The target is the small subunit of molybdopterin converting factor from Archaeoglobales.

Target sequence: MRCTLELFATLREKYRVKKLDVEFEGDLHDFFVSASRILGEEFLNDVYSNFEERIFRDDRLITVNGRNLKDIKGIPQLKDGDLIAVFPPVAGG

Starting nanobody, numbered sequentially along the chain: QVQLVESGGGLVQPGRSLRLSCAASGYTIRYSYAAWYRQAPGKQRELVASIRLFDRTNYADSVKGRFTISRDNGKNTVYLQMNSLKPEDTAVYYCNVYRPKYWGQGTQVTVSS

Predicted structure:
């Protein structure tokens, strides 16, 4: 399936990408791993606080079709054409 | 609860092959760090082989070209294919994931005439 990753603010400069179409199979975890093949493994540090335990960061906004990931239990399944957005952490802290 | 169960050990003659399996439950091994270690009597536990994200592998010099680490994500299982076994490969073999977080109980491999 294919979903879109959208990066915002300083992440656009870091990876030199605004939007990225990602081919993958599975859930949001598989999506982020597949994106990291293109962007580099450092990208996983921008979305996970603990990659091995599948724990996403909670100090920044990550959305699935506009829904805050914090409000979704577990690792969401995705559908073809879904939009995943990642923002950098809020300044200060 | 994470459990790792090793199997496939045994007594074999030099030059023969064994395949070790590490079945994981309560933890998804896909994309994760996984490794095989071994410990011979009177020696410290040593890394034999590891596999990480994008199936990148690493091997101890003593086993390169003879052993192959792999995984089957559908079975949530890590394997160690051991070919051309030598008496010095005799040890208890341990599965490890999420270094050093989770360990199996070990499986004995004995290579003897």

Every structure and effect described here is computed, and none is measured.

The first step puts asparagine in place of the binder's Tyr98, a CDR3 residue that hydrogen-bonds to target Asn50 and lies against Glu52 and Glu53. With the starting design as the baseline, the replacement lowers predicted affinity. The variant cannot be placed reliably on the target, perhaps because this version of the loop depends on the ring's broad contact.

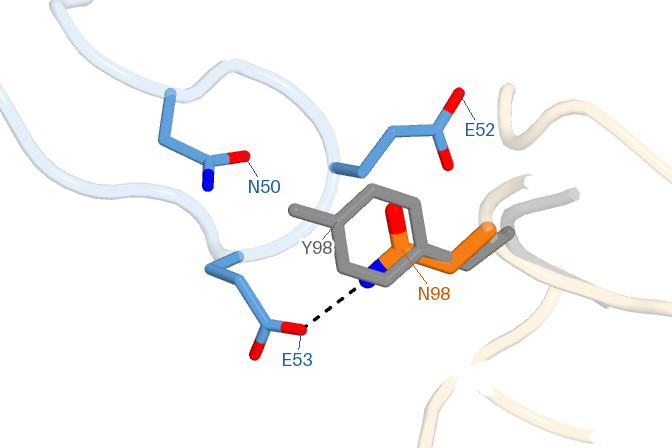
Asparagine (orange) in place of binder Tyr98 (gray), with target Asn50, Glu52 and Glu53 (blue). Throughout, dashed lines are the polar contacts of just the one model drawn; the description keeps to bonds found in a majority of the models.

Step 2 pairs the same asparagine with tyrosine in place of Thr28, a CDR1 residue that grazes target Arg54. In a word, the prediction is worse, and by a wide margin. No dependable binding mode emerges. Since the loss exceeds that of step 1, a bulky ring at position 28 probably adds a penalty.

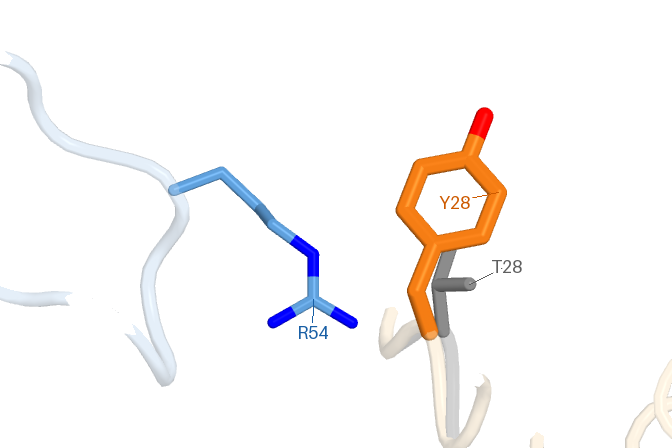
Tyrosine in place of binder Thr28, overlaid on the earlier pose near target Arg54.

Step 3 puts asparagine in place of Leu53 in CDR2, which rests against target Glu41 and Phe51. The predicted outcome is a large loss of binding. The variant's position is uncertain, but a polar amide is likely a poor substitute for a hydrocarbon beside a phenyl ring.

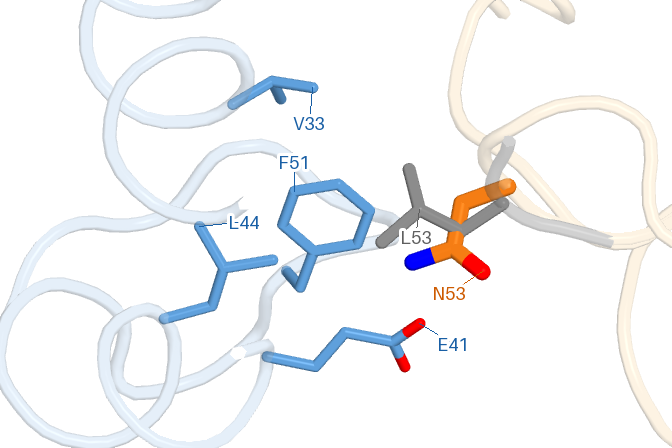
Asparagine in place of binder Leu53, overlaid on the earlier pose with target Val33, Glu41, Leu44 and Phe51.

Step 4 puts glycine in place of Pro100, a CDR3 residue with no lasting target contact. Modelled binding improves, and this variant becomes the running best. Glycine makes no steady contact either, and the only addition brings binder Arg30 near the like-charged target Arg54. The contacts do not explain the gain, though a more flexible loop might.

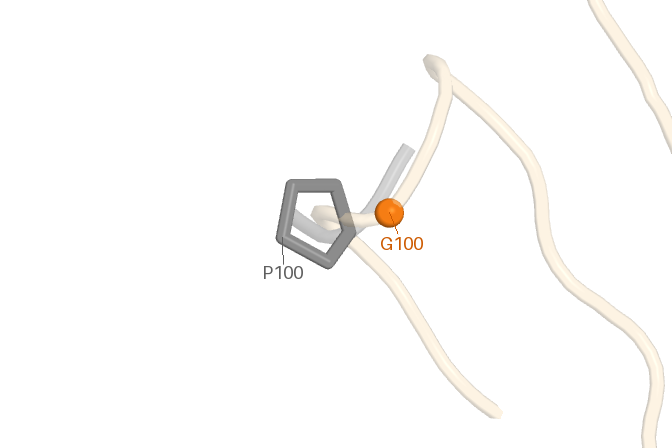
Glycine in place of binder Pro100, with no target residue near enough to draw.

Step 5 puts serine in place of Tyr31 in CDR1, which hydrogen-bonds to target Asp30 and covers Asp30, Val33 and Phe51. Compared with the running best, this is predicted to reduce affinity. Serine only brushes target His29, Val33 and Phe51, and binder Tyr27 loses its hydrogen bond to the backbone of target Glu52. Serine has a hydroxyl but seems too short to fill the ring's space.

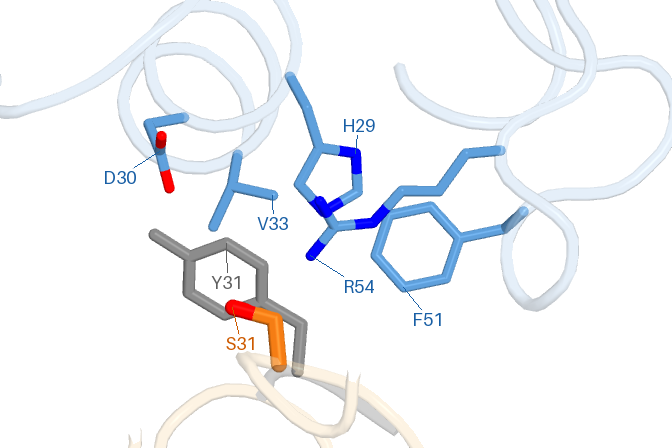
Serine in place of binder Tyr31, with target His29, Asp30, Val33, Phe51 and Arg54.

Step 6 puts methionine in place of Phe54, whose ring extends from CDR2 over target Val33, Arg37 and Glu41. Predicted affinity worsens sharply, and the model settles on no clear arrangement. Methionine is also hydrophobic, so this helical surface may need the flat, rigid shape of a ring.

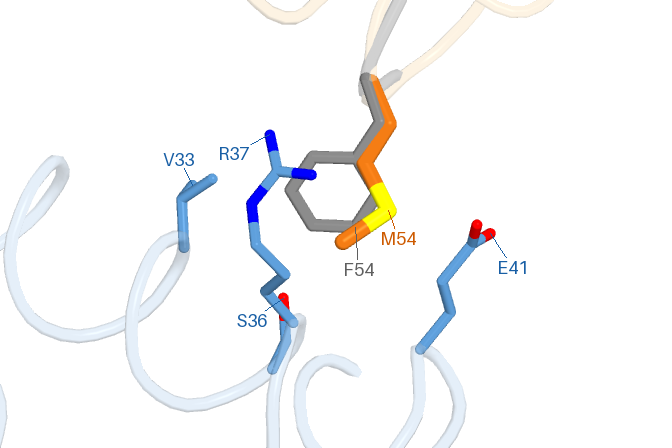
Methionine in place of binder Phe54, overlaid on the earlier pose with target Val33, Ser36, Arg37 and Glu41.

Step 7 puts tyrosine in place of the same Phe54. Against the running best, this raises predicted affinity, and it is carried forward with Gly100. Tyrosine lies along target Ser36 and Arg37 and hydrogen-bonds to both the side chain and backbone of Ser36. Binder Leu53 now reaches target Leu44, while binder Thr28 and Arg30 lose their close approaches to target Arg54. The likely benefit is a polar anchor added without sacrificing the ring.

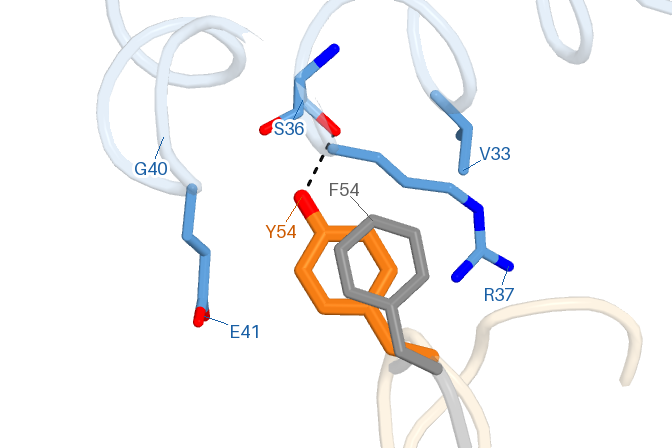
Tyrosine in place of binder Phe54, with target Val33, Ser36, Arg37, Gly40 and Glu41.

Step 8 puts histidine in place of Ser32 in CDR1, which hydrogen-bonds to target Glu52. The computed verdict is much worse. Histidine hydrogen-bonds to target His29 and Glu52 and presses against Phe51 and Glu52, and binder residues 28 and 31 also gain contact. However, hydrogen bonds involving backbone atoms disappear from binder Tyr27 and Tyr33 to target Glu52, and from binder Arg30 to target Arg54. The larger side chain probably pushes the loop out of register.

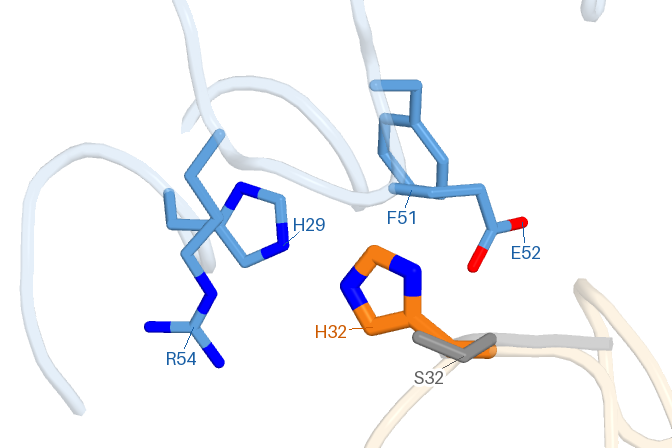
Histidine in place of binder Ser32, with target His29, Phe51, Glu52 and Arg54.

Step 9 puts asparagine in place of Arg30 in CDR1, which forms a salt bridge with target Asp30 and a backbone hydrogen bond to target Arg54. The outcome is a steep loss of predicted binding, with no trustworthy placement. A short, neutral side chain cannot make the salt bridge, which plausibly accounts for the drop.

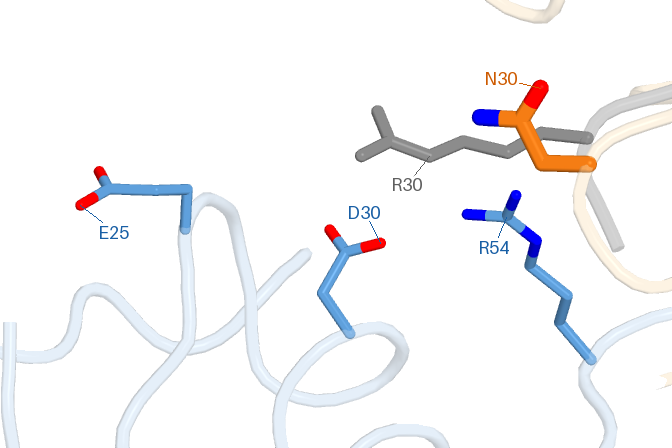
Asparagine in place of binder Arg30, with target Glu25, Asp30 and Arg54.

Step 10 puts methionine in place of Tyr31 and tyrosine in place of Ser32, which respectively cover the target's Asp30, Val33 and Phe51 patch and hydrogen-bond to its Glu52. Modelled binding deteriorates greatly, and the complex is poorly defined. Removing the ring at 31 or crowding position 32 could be responsible, and the two cannot be separated.

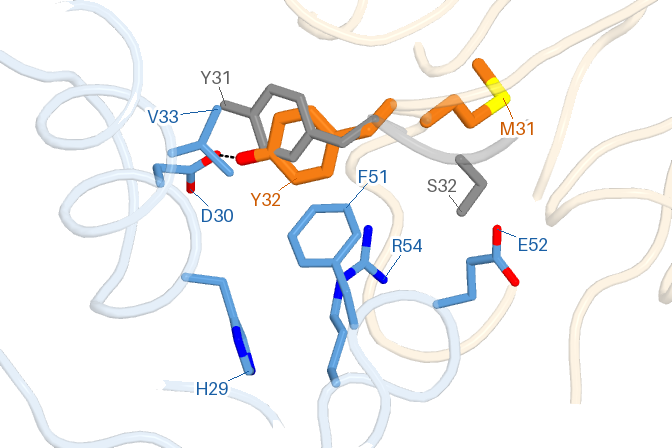
Methionine and tyrosine in place of binder Tyr31 and Ser32, with target His29, Asp30, Val33, Phe51, Glu52 and Arg54.

Step 11 puts threonine in place of Tyr54, the binder's contact with target Ser36 and Arg37. Relative to the running best, this is predicted to reduce affinity severely. No reliable geometry is found. Threonine's hydroxyl presumably cannot reach as far, and as with methionine, the ring is gone.

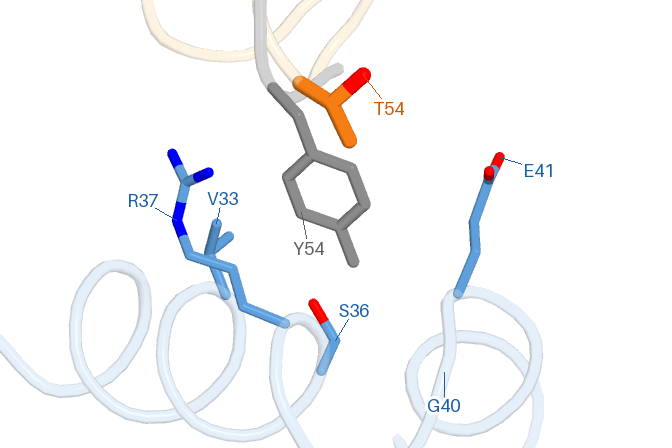
Threonine in place of binder Tyr54, overlaid on the earlier pose with target Val33, Ser36, Arg37, Gly40 and Glu41.

Step 12 puts proline in place of Tyr102 in CDR3, which hydrogen-bonds to target Glu53. Computed affinity worsens substantially. Proline makes no persistent target contact. Although binder residues 28 and 31 gain contact, binder Tyr98 lets go of target Asn50 and Glu52, and binder Tyr27 loses its bond to the Glu52 backbone. Besides removing a hydrogen bond, proline may distort the loop.

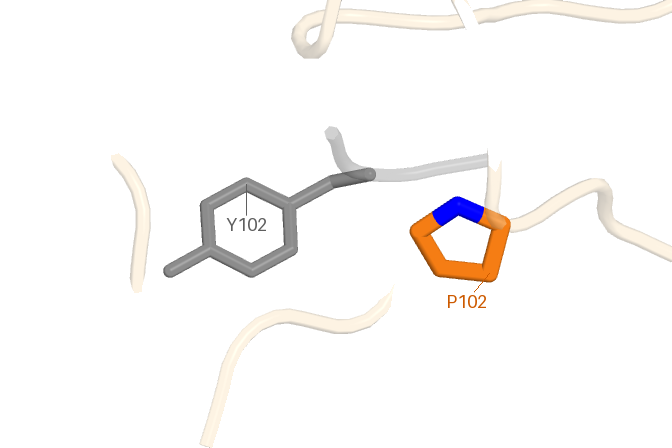
Proline in place of binder Tyr102, with the earlier binder overlaid on the new pose and no target residue in range.

Step 13 puts phenylalanine in place of Arg30, the binder's salt-bridge partner for target Asp30. Against the running best, predicted affinity falls a long way, and the docking is uncertain. Taken with step 9, this suggests that neither bulk nor polarity substitutes for positive charge.

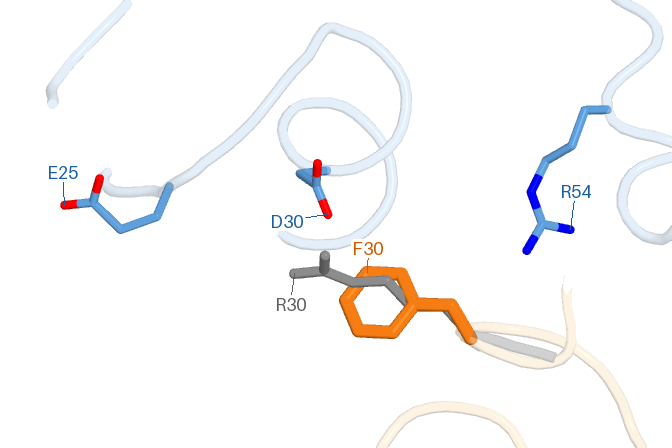
Phenylalanine in place of binder Arg30, overlaid on the earlier pose with target Glu25, Asp30 and Arg54.

Step 14 puts glutamate in place of Ser32 and arginine in place of Tyr102, which hydrogen-bond to target Glu52 and Glu53 respectively. In short, the prediction is far worse. Arginine finds no steady partner, while glutamate sits against target Phe51 and the like-charged Glu52. Binder Tyr27 and Tyr33 lose their hydrogen bonds to that target glutamate. Repulsion and crowding at 32 are plausible causes, but the loss of Tyr102 may contribute.

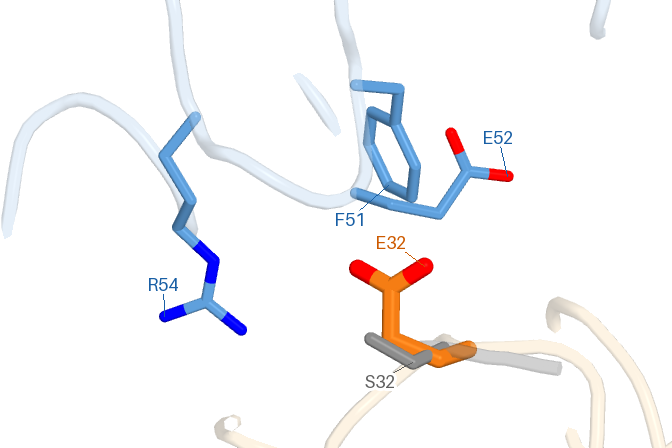
Glutamate in place of binder Ser32, with target Phe51, Glu52 and Arg54.

Step 15 puts proline in place of Thr28, which skims target Arg54, and asparagine in place of Tyr98, which contacts target Asn50, Glu52 and Glu53. The predicted outcome is a gain in binding, and both replacements join the running best. Proline settles against target Arg54, while asparagine touches Glu52 and hydrogen-bonds to Glu53. Binder Tyr31 gains contact with target His29, binder Ser32 loses its hydrogen bond, and binder Arg30 again nears target Arg54.

Proline may stiffen CDR1, but neither replacement can be credited alone. Asn98 was unfavorable in step 1, so its effect may depend on Pro28, Tyr54 or Gly100, all absent then.

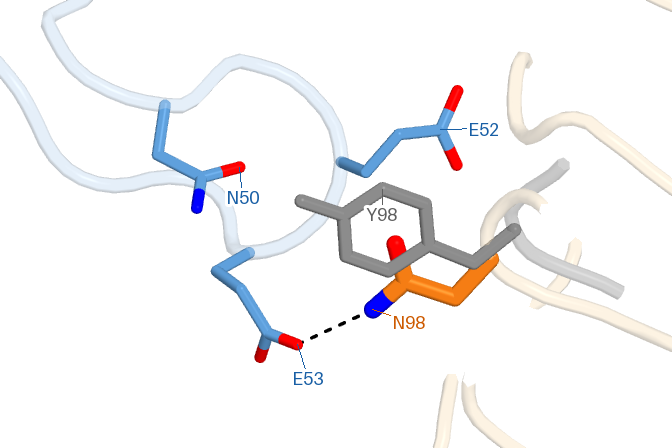
Asparagine in place of binder Tyr98, with target Asn50, Glu52 and Glu53.

Step 16 puts lysine in place of Arg30, which still pairs with target Asp30 and makes a backbone hydrogen bond to target Arg54. Modelled binding remains comparable, and the running best retains arginine. Lysine keeps both interactions and avoids the close approach of like charges, while binder Tyr27 and Leu53 lose some packing against target Glu52 and Leu44 respectively. A long, positive side chain appears to be what matters.

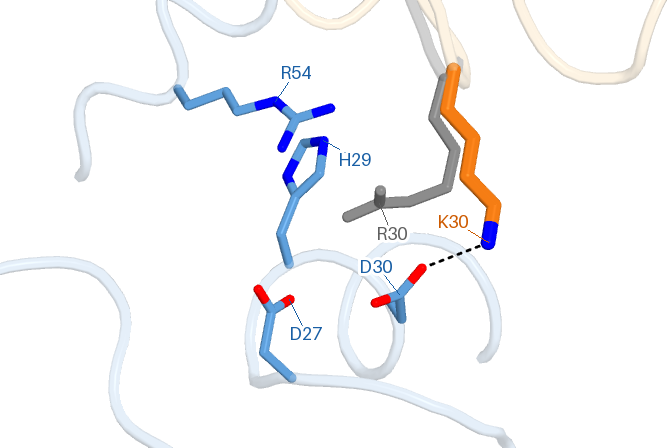
Lysine in place of binder Arg30, with target Asp27, His29, Asp30 and Arg54.

The best design overall comes from step 15 and carries Pro28, Tyr54, Asn98 and Gly100. It is predicted to bind far better than the starting design, with a well-defined modelled interface.

Final nanobody: QVQLVESGGGLVQPGRSLRLSCAASGYPIRYSYAAWYRQAPGKQRELVASIRLYDRTNYADSVKGRFTISRDNGKNTVYLQMNSLKPEDTAVYYCNVNRGKYWGQGTQVTVSS

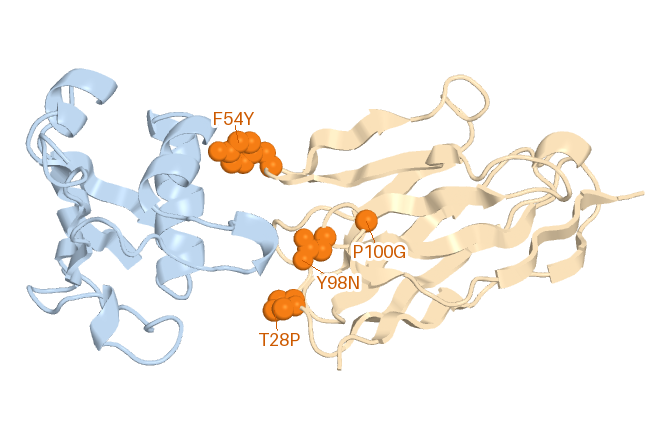
The final complex, with the target in pale blue, the binder in pale orange and side chains that differ from the start as orange spheres.

For this target, the predictions favor positive charges facing its acidic residues: arginine or lysine at binder position 30 for target Asp30. The final model also pairs binder Arg52 and Arg56 with target Glu41, and binder Lys101 with target Glu53, though these positions are never varied. The target's Val33 and Phe51 patch is best served by tyrosine at binder position 31 and leucine at 53. Position 54 calls for a ring, preferably tyrosine, which reaches target Ser36.

A small residue at binder position 32 appears to let binder Tyr27 and Tyr33 keep their hydrogen bonds to target Glu52. Glycine is favored at 100 and tyrosine at 102, while Pro28 and Asn98 are supported only as a pair. The predictions argue against a neutral residue at 30, a bulky or acidic one at 32, a polar one at 53, proline at 102, and removal of the rings at 31 and 54.